Scientist: The target is a DUF2750 domain-containing protein from Aeromonadaceae: MTDHTELHIPEKFITEVKDSGVLWGLQVEDEWVVCDSSDDDAVDVMPLWSSERAAKLLCCDEWKDYEPAAIPLDEFYDEWVNELHADGVLIGVEWDETLSGAEVEVMDFARALSHFE

The starting binder is a nanobody, numbered sequentially rather than by an antibody scheme: QVQLVETGGGLVQPGGSLRLSCTASGFTFSNYNMNWVRQAPGKGLEWLSLISSSGLTISYADSVKGRFTISRDNAKNTLYLQMNSLQPDDTAVYFCARNGPLNPEPGLGALRHWGQGTQVTVSS

Co-folded model of the target and the binder:
């Protein structure tokens, strides 16, 4: 992937996640929301949000039975990053009700959240 | 750090019962499927049971179905295994194990974290 495809993680998203120490996904039972990339239907994207409220807005239509579920940031680094990377799953960042927004590689996403370690 | 600690093992006579507990820490227990696995002396690992994160979906290996009951208490971060009608062939180290975050399937291949195990010995 070239630098011409800008990594667009809003500064507000980063600030909120660092302050709360938590990412939010959508979950029901043992199933998390993962969907097709808008750019490549062979690529999966896991949408994540900076707040429970932002995620809750997406619990409608086909996702109406899902609930926001918290992923502590330390758990994300220790558990999720490796699994997502191995499966080639992108991160959907702070999507709105149109189900559109940034899709970033998990290693770039993780780096942006922990850049100043 | 993820920690899984099994307790409740011991010596029991054939036909007896034991209840194992597994206390979890270092992760959001309610987000993950949990499992019991055992290893008999000189044998490989045998997956026994899975309980889903909410507790609504449960699977058992044929070898223990009807005799063992898996349960969980998400408020106490604890997984349980009730073992009834124990036989000498049930002698093993029993492990609590957790699925990976995106690997909900039963079986050994989906397991990412393990406890130290607790010994169960069934002998007259």
């Amino acid at each position: 992937m070239t630098d011409h495809t800008e990594l667009h993680i809003p500064e507000k998203f980063i600030t909120e996640v660092k302050d709360s120490g938590v990412l939010w996904g959508l979950q029901v039972e043992d199933e998390w929301v993962v969907c097709d990339s808008s750019d490549d239907d062979a690529v999966d994207v896991m949408p994540l949000w900076s707040s429970e409220r932002a995620a809750k807005l997406l619990c409608c239509d086909e996702w109406k039975d899902y609930e926001p579920a918290a992923i502590p940031l330390d758990e994300f680094y220790d558990e999720w990053v490796n699994e997502l990377h191995a499966d080639g799953v992108l991160i959907g960042v702070e999507w709105d009700e149109t189900l559109s927004g940034a899709e970033v590689e998990v290693m770039d996403f993780a780096r942006a959240l922990s850049h100043f370690e | 750090q993820v920690q899984l600690v099994e307790t409740g093992g011991g010596l029991v006579q054939p036909g007896g019962s034991l209840r194992l507990s597994c206390t979890a820490s270092g992760f959001t227990f309610s987000n993950y499927n949990m499992n019991w696995v055992r290893q008999a002396p000189g044998k490989g690992l045998e997956w026994l049971s899975l309980i889903s994160s909410s507790g609504l979906t449960i699977s058992y290996a044929d070898s223990v179905k009807g005799r063992f009951t898996i349960s969980r208490d998400n408020a106490k971060n604890t997984l349980y295994l009730q073992m009834n009608s124990l036989q000498p062939d049930d002698t093993a180290v029993y492990f609590c194990a957790r699925n990976g975050p995106l690997n909900p399937e039963p079986g050994l291949g989906a397991l990412r974290h393990w406890g130290q195990g607790t010994q169960v010995t069934v002998s007259s």

Where does it sit?

Colleague: On an acidic surface with a hydrophobic patch. CDR2 meets the target's E29 and D30 loop, CDR1 reaches from that loop to helical E75, and CDR3 covers the target's W32, W80 and L84, with arginines facing E79 and E83. All structures and outcomes here come from a structural model, so they are plausible predictions that no measurement has verified.

Scientist: With the start as the incumbent, what does Y32D+L102I do?

Colleague: Binder Y32 hydrogen-bonds to target E75 and W80, while L102 rests in the hydrophobic patch. The candidate ranks worse. It has no reliable placement, though an aspartate near target E75 could be repelled, and isoleucine might fit the patch poorly.

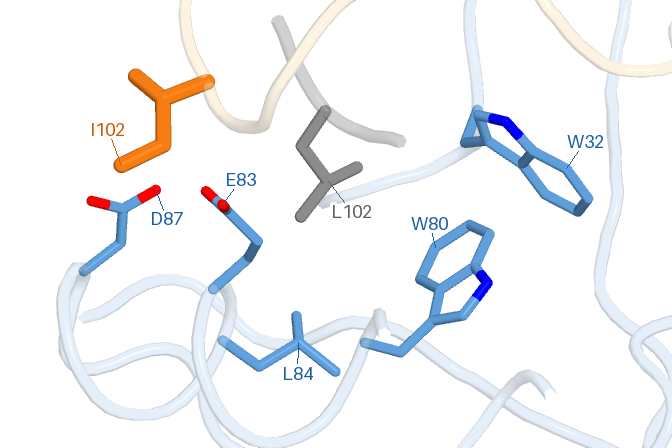
L102I is overlaid on the earlier pose near target W32, W80 and L84, with the old side chain gray, the new one orange and target residues blue. Throughout, dashed lines are the polar contacts of just the one model drawn; the text counts only contacts that most of the models share.

Scientist: What about P101Y+R112K?

Colleague: Binder P101 lies against target W80 and E83, and R112 forms a salt bridge with that glutamate. Predicted binding is reduced, and the pose is uncertain. Lysine keeps the charge, so its shorter reach or the tyrosine's bulk may be responsible.

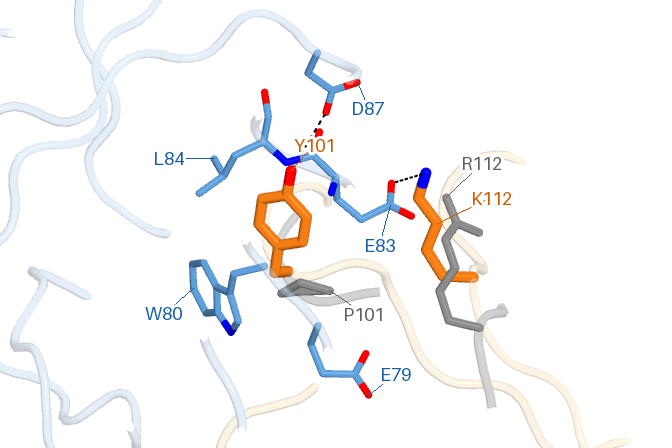
P101Y+R112K is shown with target E79, W80 and E83.

Scientist: Binder L56 leans on target E29. How does L56W fare?

Colleague: Predicted binding is essentially unchanged, so the incumbent stays. Tryptophan touches the same glutamate, suggesting that its larger surface finds little more to cover.

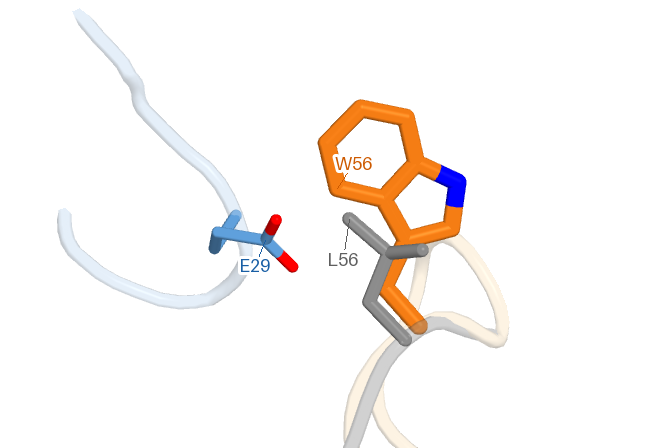
L56W is shown beside target E29.

Scientist: And Y32V, at the tyrosine that bonds to target E75 and W80?

Colleague: That candidate is less likely to bind, by the model, and its position is unresolved. Valine has neither the hydroxyl nor the ring, so the tyrosine's hydrogen bonds, its packing against E75, or both probably matter.

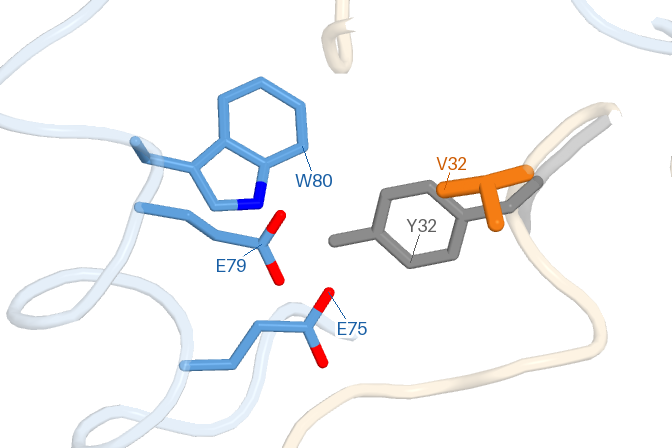
Y32V appears with target E75, E79 and W80.

Scientist: What happens with N33Y+S52I+R98S?

Colleague: Binder N33 and S52 hydrogen-bond to target D30 and E29, respectively, and R98 pairs with target E79. The combination comes out behind in the prediction, without a dependable pose. Losing a hydroxyl or a positive charge could hurt on an acidic surface, but no single mutation can be blamed.

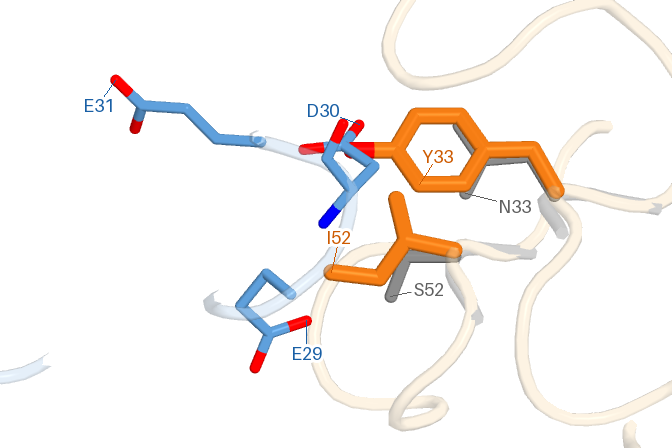
N33Y+S52I is overlaid on the earlier pose beside target E29, D30 and E31.

Scientist: How about T28G+S52A+L102I?

Colleague: Binder T28 holds target E75 through backbone and side chain, S52 bonds to target E29, and L102 occupies the hydrophobic patch. This is a poorer predicted binder, with no trustworthy contacts to inspect. It removes hydroxyls and moves the leucine's branch point, and either could contribute.

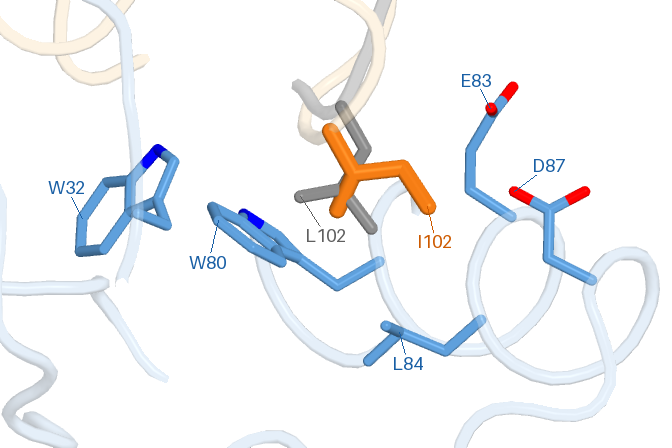
L102I is shown among target W32, W80 and L84.

Scientist: Y32N+R112S changes the tyrosine at target E75 and W80 and the arginine at target E83. What follows?

Colleague: It ranks worse, and the model cannot place it with confidence. Both replacements are polar, but they may be too short to reach the old partners, and serine carries no charge.

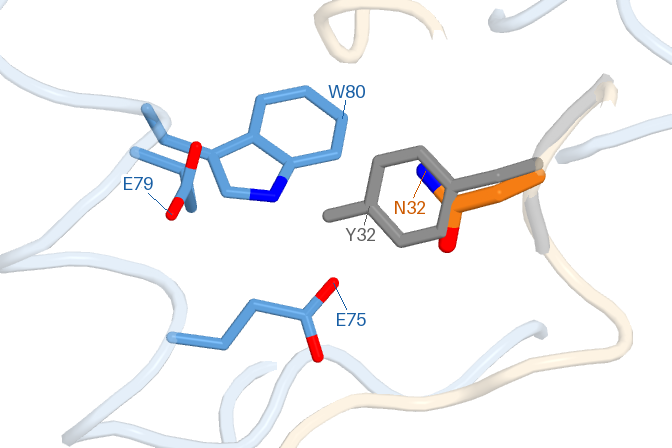
Y32N appears beside target E75, E79 and W80.

Scientist: And Y32H+R112Y, at those same contacts?

Colleague: Predicted binding is reduced, again with an unsettled pose. Histidine keeps a ring but may not reach as tyrosine's hydroxyl does, while tyrosine at 112 cannot form a salt bridge. Their effects aren't separable here.

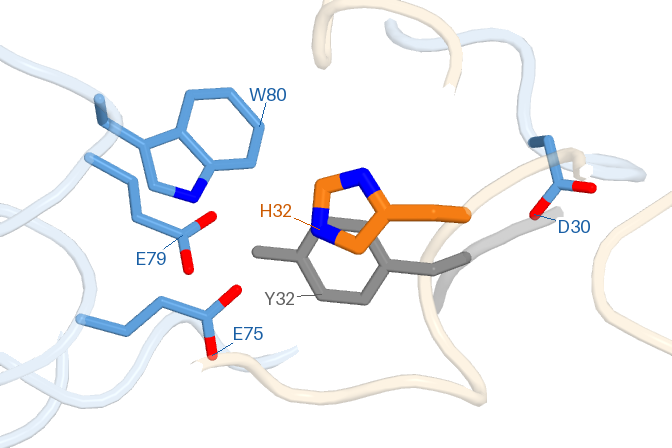
Y32H is shown with target D30, E75 and W80.

Scientist: What does N31D+S54Y do?

Colleague: Binder N31 rests on target W32 and bonds to Q27 and the A70 backbone; binder S54 bonds to target E29. The candidate comes out behind in the prediction, and no clear arrangement emerges. Aspartate lacks asparagine's hydrogen-bond donor and tyrosine might crowd the loop, so both are suspects.

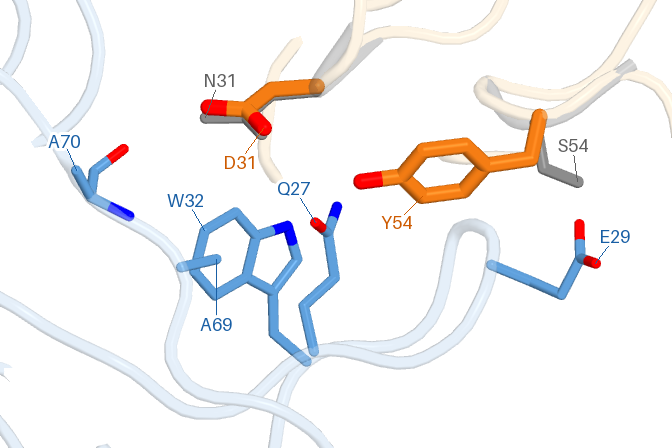
N31D+S54Y is overlaid on the earlier pose near target Q27, E29, W32 and A70.

Scientist: Binder P104 touches target D30, and R112 pairs with target E83. What of P104S+R112D?

Colleague: By the model, it is less likely to bind, and the start remains the incumbent. With the placement in doubt, I can only infer that aspartate repels target E83, or that losing proline loosens CDR3.

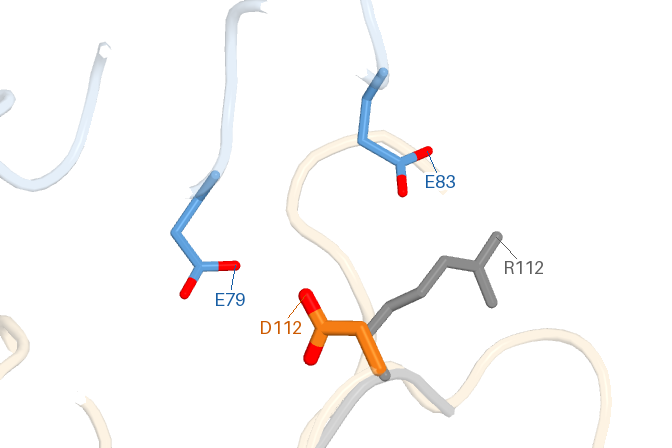
R112D is overlaid on the earlier pose beside target E79 and E83.

Scientist: Binder S53 hydrogen-bonds to the backbone of target E29. What does S53F do?

Colleague: It ranks far better and becomes the incumbent. Phenylalanine lies against target Q27, D30 and E31. Around it, binder S52 and S54 gain hydrogen bonds to target D30, and N31 gains one to target Q27, while binder N33 lets go of D30 and S54 of E29. The ring probably supplies packing that serine cannot and helps reseat CDR2 on the loop.

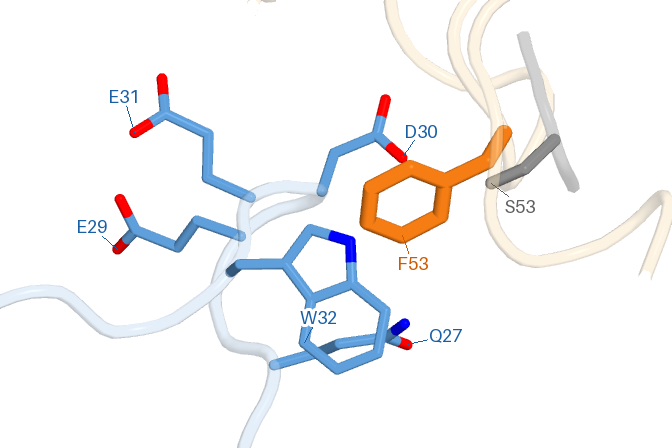
S53F is shown with target Q27, E29, D30 and E31.

Scientist: From there, how does N31Q+F53Y+S54N compare?

Colleague: Binder N31 contacts target Q27, W32 and A70, F53 covers the loop, and S54 bonds to target D30. Predicted binding is greatly reduced, with no credible pose. Each mutation is chemically conservative, but each enlarges a side chain, which a closely fitted region may not accommodate.

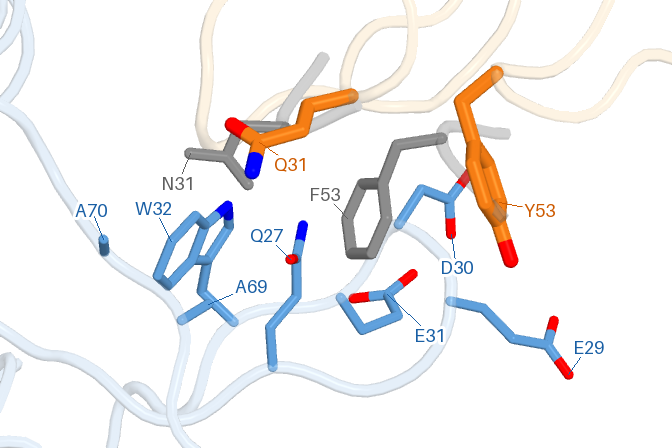
N31Q+F53Y appears with target Q27, D30, W32 and A70.

Scientist: And F53A+P101I+R112H?

Colleague: Binder F53 covers target Q27, D30 and E31, P101 meets target W80 and E83, and R112 pairs with that E83. The candidate ranks worse. Alanine retains only the D30 contact, isoleucine keeps proline's partners, and histidine just grazes target E83 and D87. The nanobody shifts, its T28 moving from target E75 to E79. Lost packing and the missing salt bridge are plausible causes.

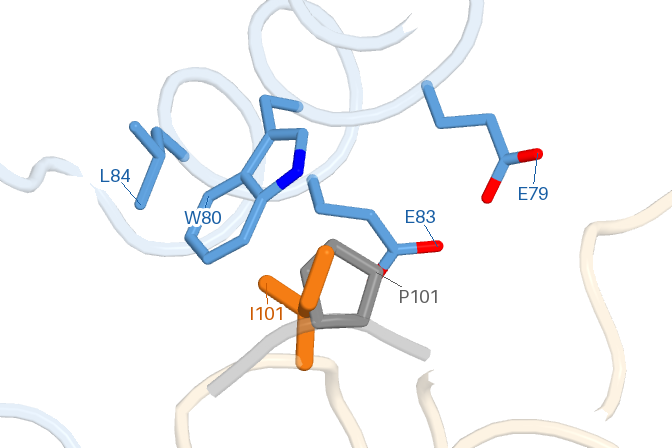
P101I is shown beside target E79, W80, E83 and L84.

Scientist: What about P101V alone, at the proline against target W80 and E83?

Colleague: It comes out far behind in the prediction. Valine keeps those contacts, and its backbone, now bearing the NH that proline lacks, bonds to E83. But the pose shifts: despite gains elsewhere, binder T28 loses its backbone bond to target E75, and N31 loses its bond to target Q27 and its packing on W32. The disturbance to CDR1 probably outweighs the gains.

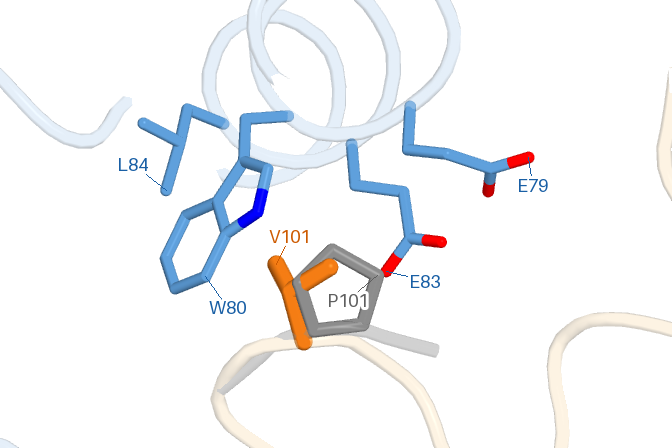
P101V appears with target E79, W80, E83 and L84.

Scientist: P101V+P104T also replaces binder P104, which has no consistent target contact in the incumbent. How does that fare?

Colleague: It is a better predicted binder, and both mutations carry forward. Binder T104 reaches target E31, while V101 packs against target E79, W80 and E83 and makes the backbone bond, with CDR1's contacts preserved. A backbone bond from binder T57 to target D30 is lost. Threonine may steady CDR3 so that valine fits, though P104T without valine is untested. A mutation's effect can depend strongly on its neighbors.

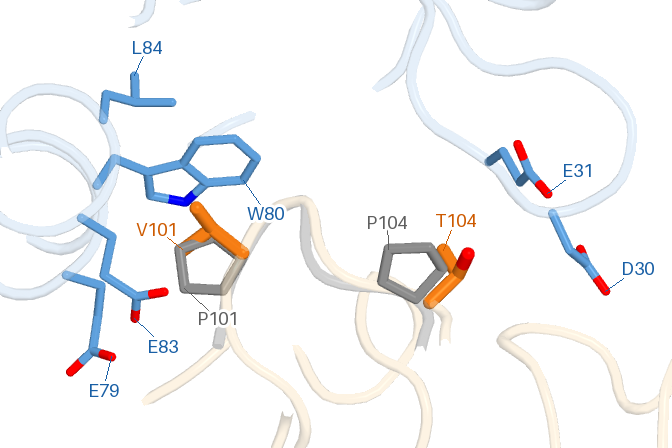
P101V+P104T is shown with target E31, E79, W80 and E83.

Scientist: What happens with N33Y+F53M+S54K?

Colleague: Binder N33 only brushes target D30, F53 lies across target Q27 and D30 through W32, and S54 bonds to D30. Predicted binding is improved, making this the incumbent. Binder Y33 bonds to the target's D30 backbone, M53 covers D30 through W32, and K54 adds a salt bridge to target E67. Binder G55 gains a backbone bond to D30, while H113 loses packing on target E79. Longer reach and complementary charge probably help, but the credit belongs to the set; N33Y also appears in an earlier candidate that ranks worse.

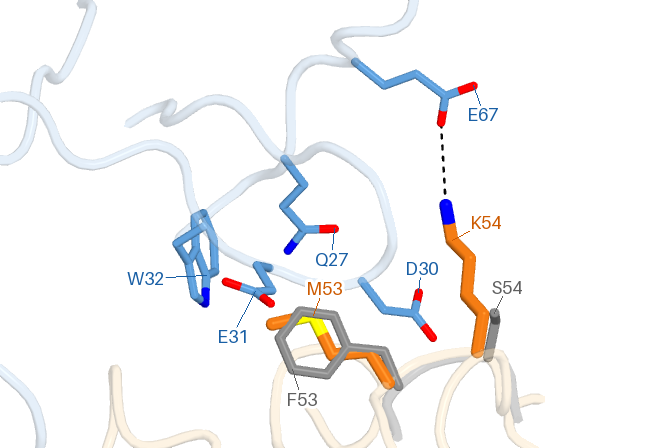
F53M+S54K appears with target D30, E31, W32 and E67.

Scientist: Binder K54 now touches target D30 and pairs with E67. What does K54R do?

Colleague: It ranks about the same, so lysine stays. Arginine forms salt bridges with both target D30 and E67, yet the extra pairing brings no evident advantage. Either long, positive side chain seems to serve.

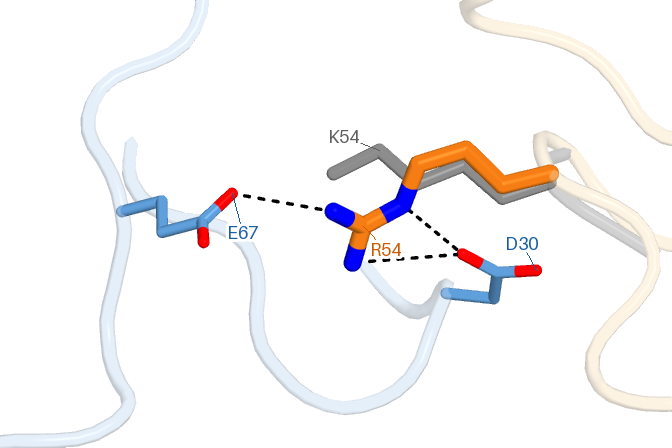
K54R is shown beside target D30 and E67.

Scientist: And N31Y+Y33K+S52T?

Colleague: Binder N31 bonds to target Q27, W32 and A70, while Y33 and S52 hold target D30. This candidate is far less likely to bind, by the model. Binder Y31 spreads over target W32 and A69 through I71 but lacks the Q27 bond, K33 pairs with target E31, and T52 still bonds to D30. Meanwhile binder V101, L102 and T104 lose packing on target E79, W80 and E31, respectively. The new contacts may come at the expense of CDR3's fit.

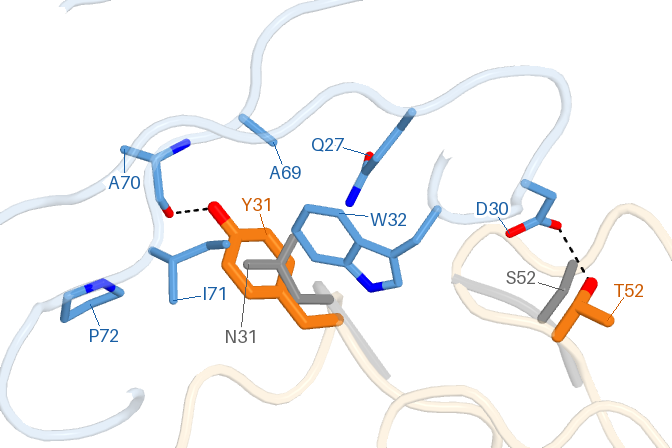
N31Y+S52T appears with target Q27, D30, W32 and A70.

Scientist: Which design is best overall?

Colleague: The one carrying N33Y+S53M+S54K+P101V+P104T, which ranks far better than the start and has a confidently predicted interface: QVQLVETGGGLVQPGGSLRLSCTASGFTFSNYYMNWVRQAPGKGLEWLSLISMKGLTISYADSVKGRFTISRDNAKNTLYLQMNSLQPDDTAVYFCARNGVLNTEPGLGALRHWGQGTQVTVSS

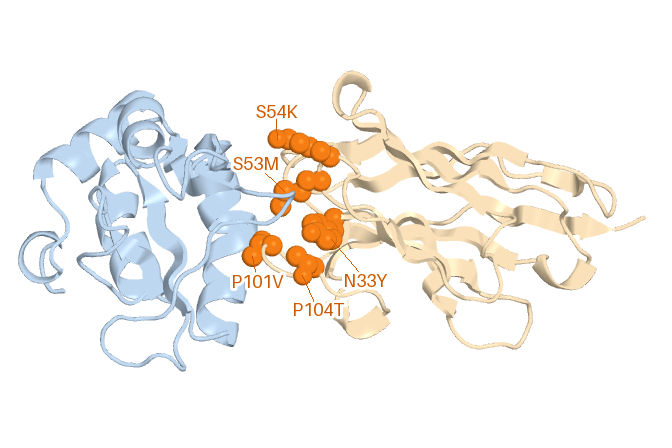
The final complex shows the target in pale blue and the binder in pale orange, with side chains that differ from the start as orange spheres.

Scientist: So what does this target want from a binder?

Colleague: The predictions favor hydrophobic packing surrounded by hydrogen-bond donors and positive charges. Binder L102 sits among target W32, V34, M46, W80, L84 and V89, and V101 is favored when accompanied by T104. In CDR1, T28 and Y32 hold target E75, and the compact amide of N31 links target Q27 and A70.

Around target D30, they favor a sizable nonpolar side chain at binder position 53, supported by Y33, S52 and a lysine or arginine at 54 reaching target E67. Binder R98 and H113 meet target E79, and R112 lies against target E83, though without its original salt bridge.

They disfavor trading binder Y32 for valine, or introducing V101 alone. Acidic replacements at binder 31, 32 or 112, larger residues at 31 and isoleucine at 102 also look unpromising, though that evidence comes only from combinations. Above all, they favor new contacts that leave both CDR1 and CDR3 seated.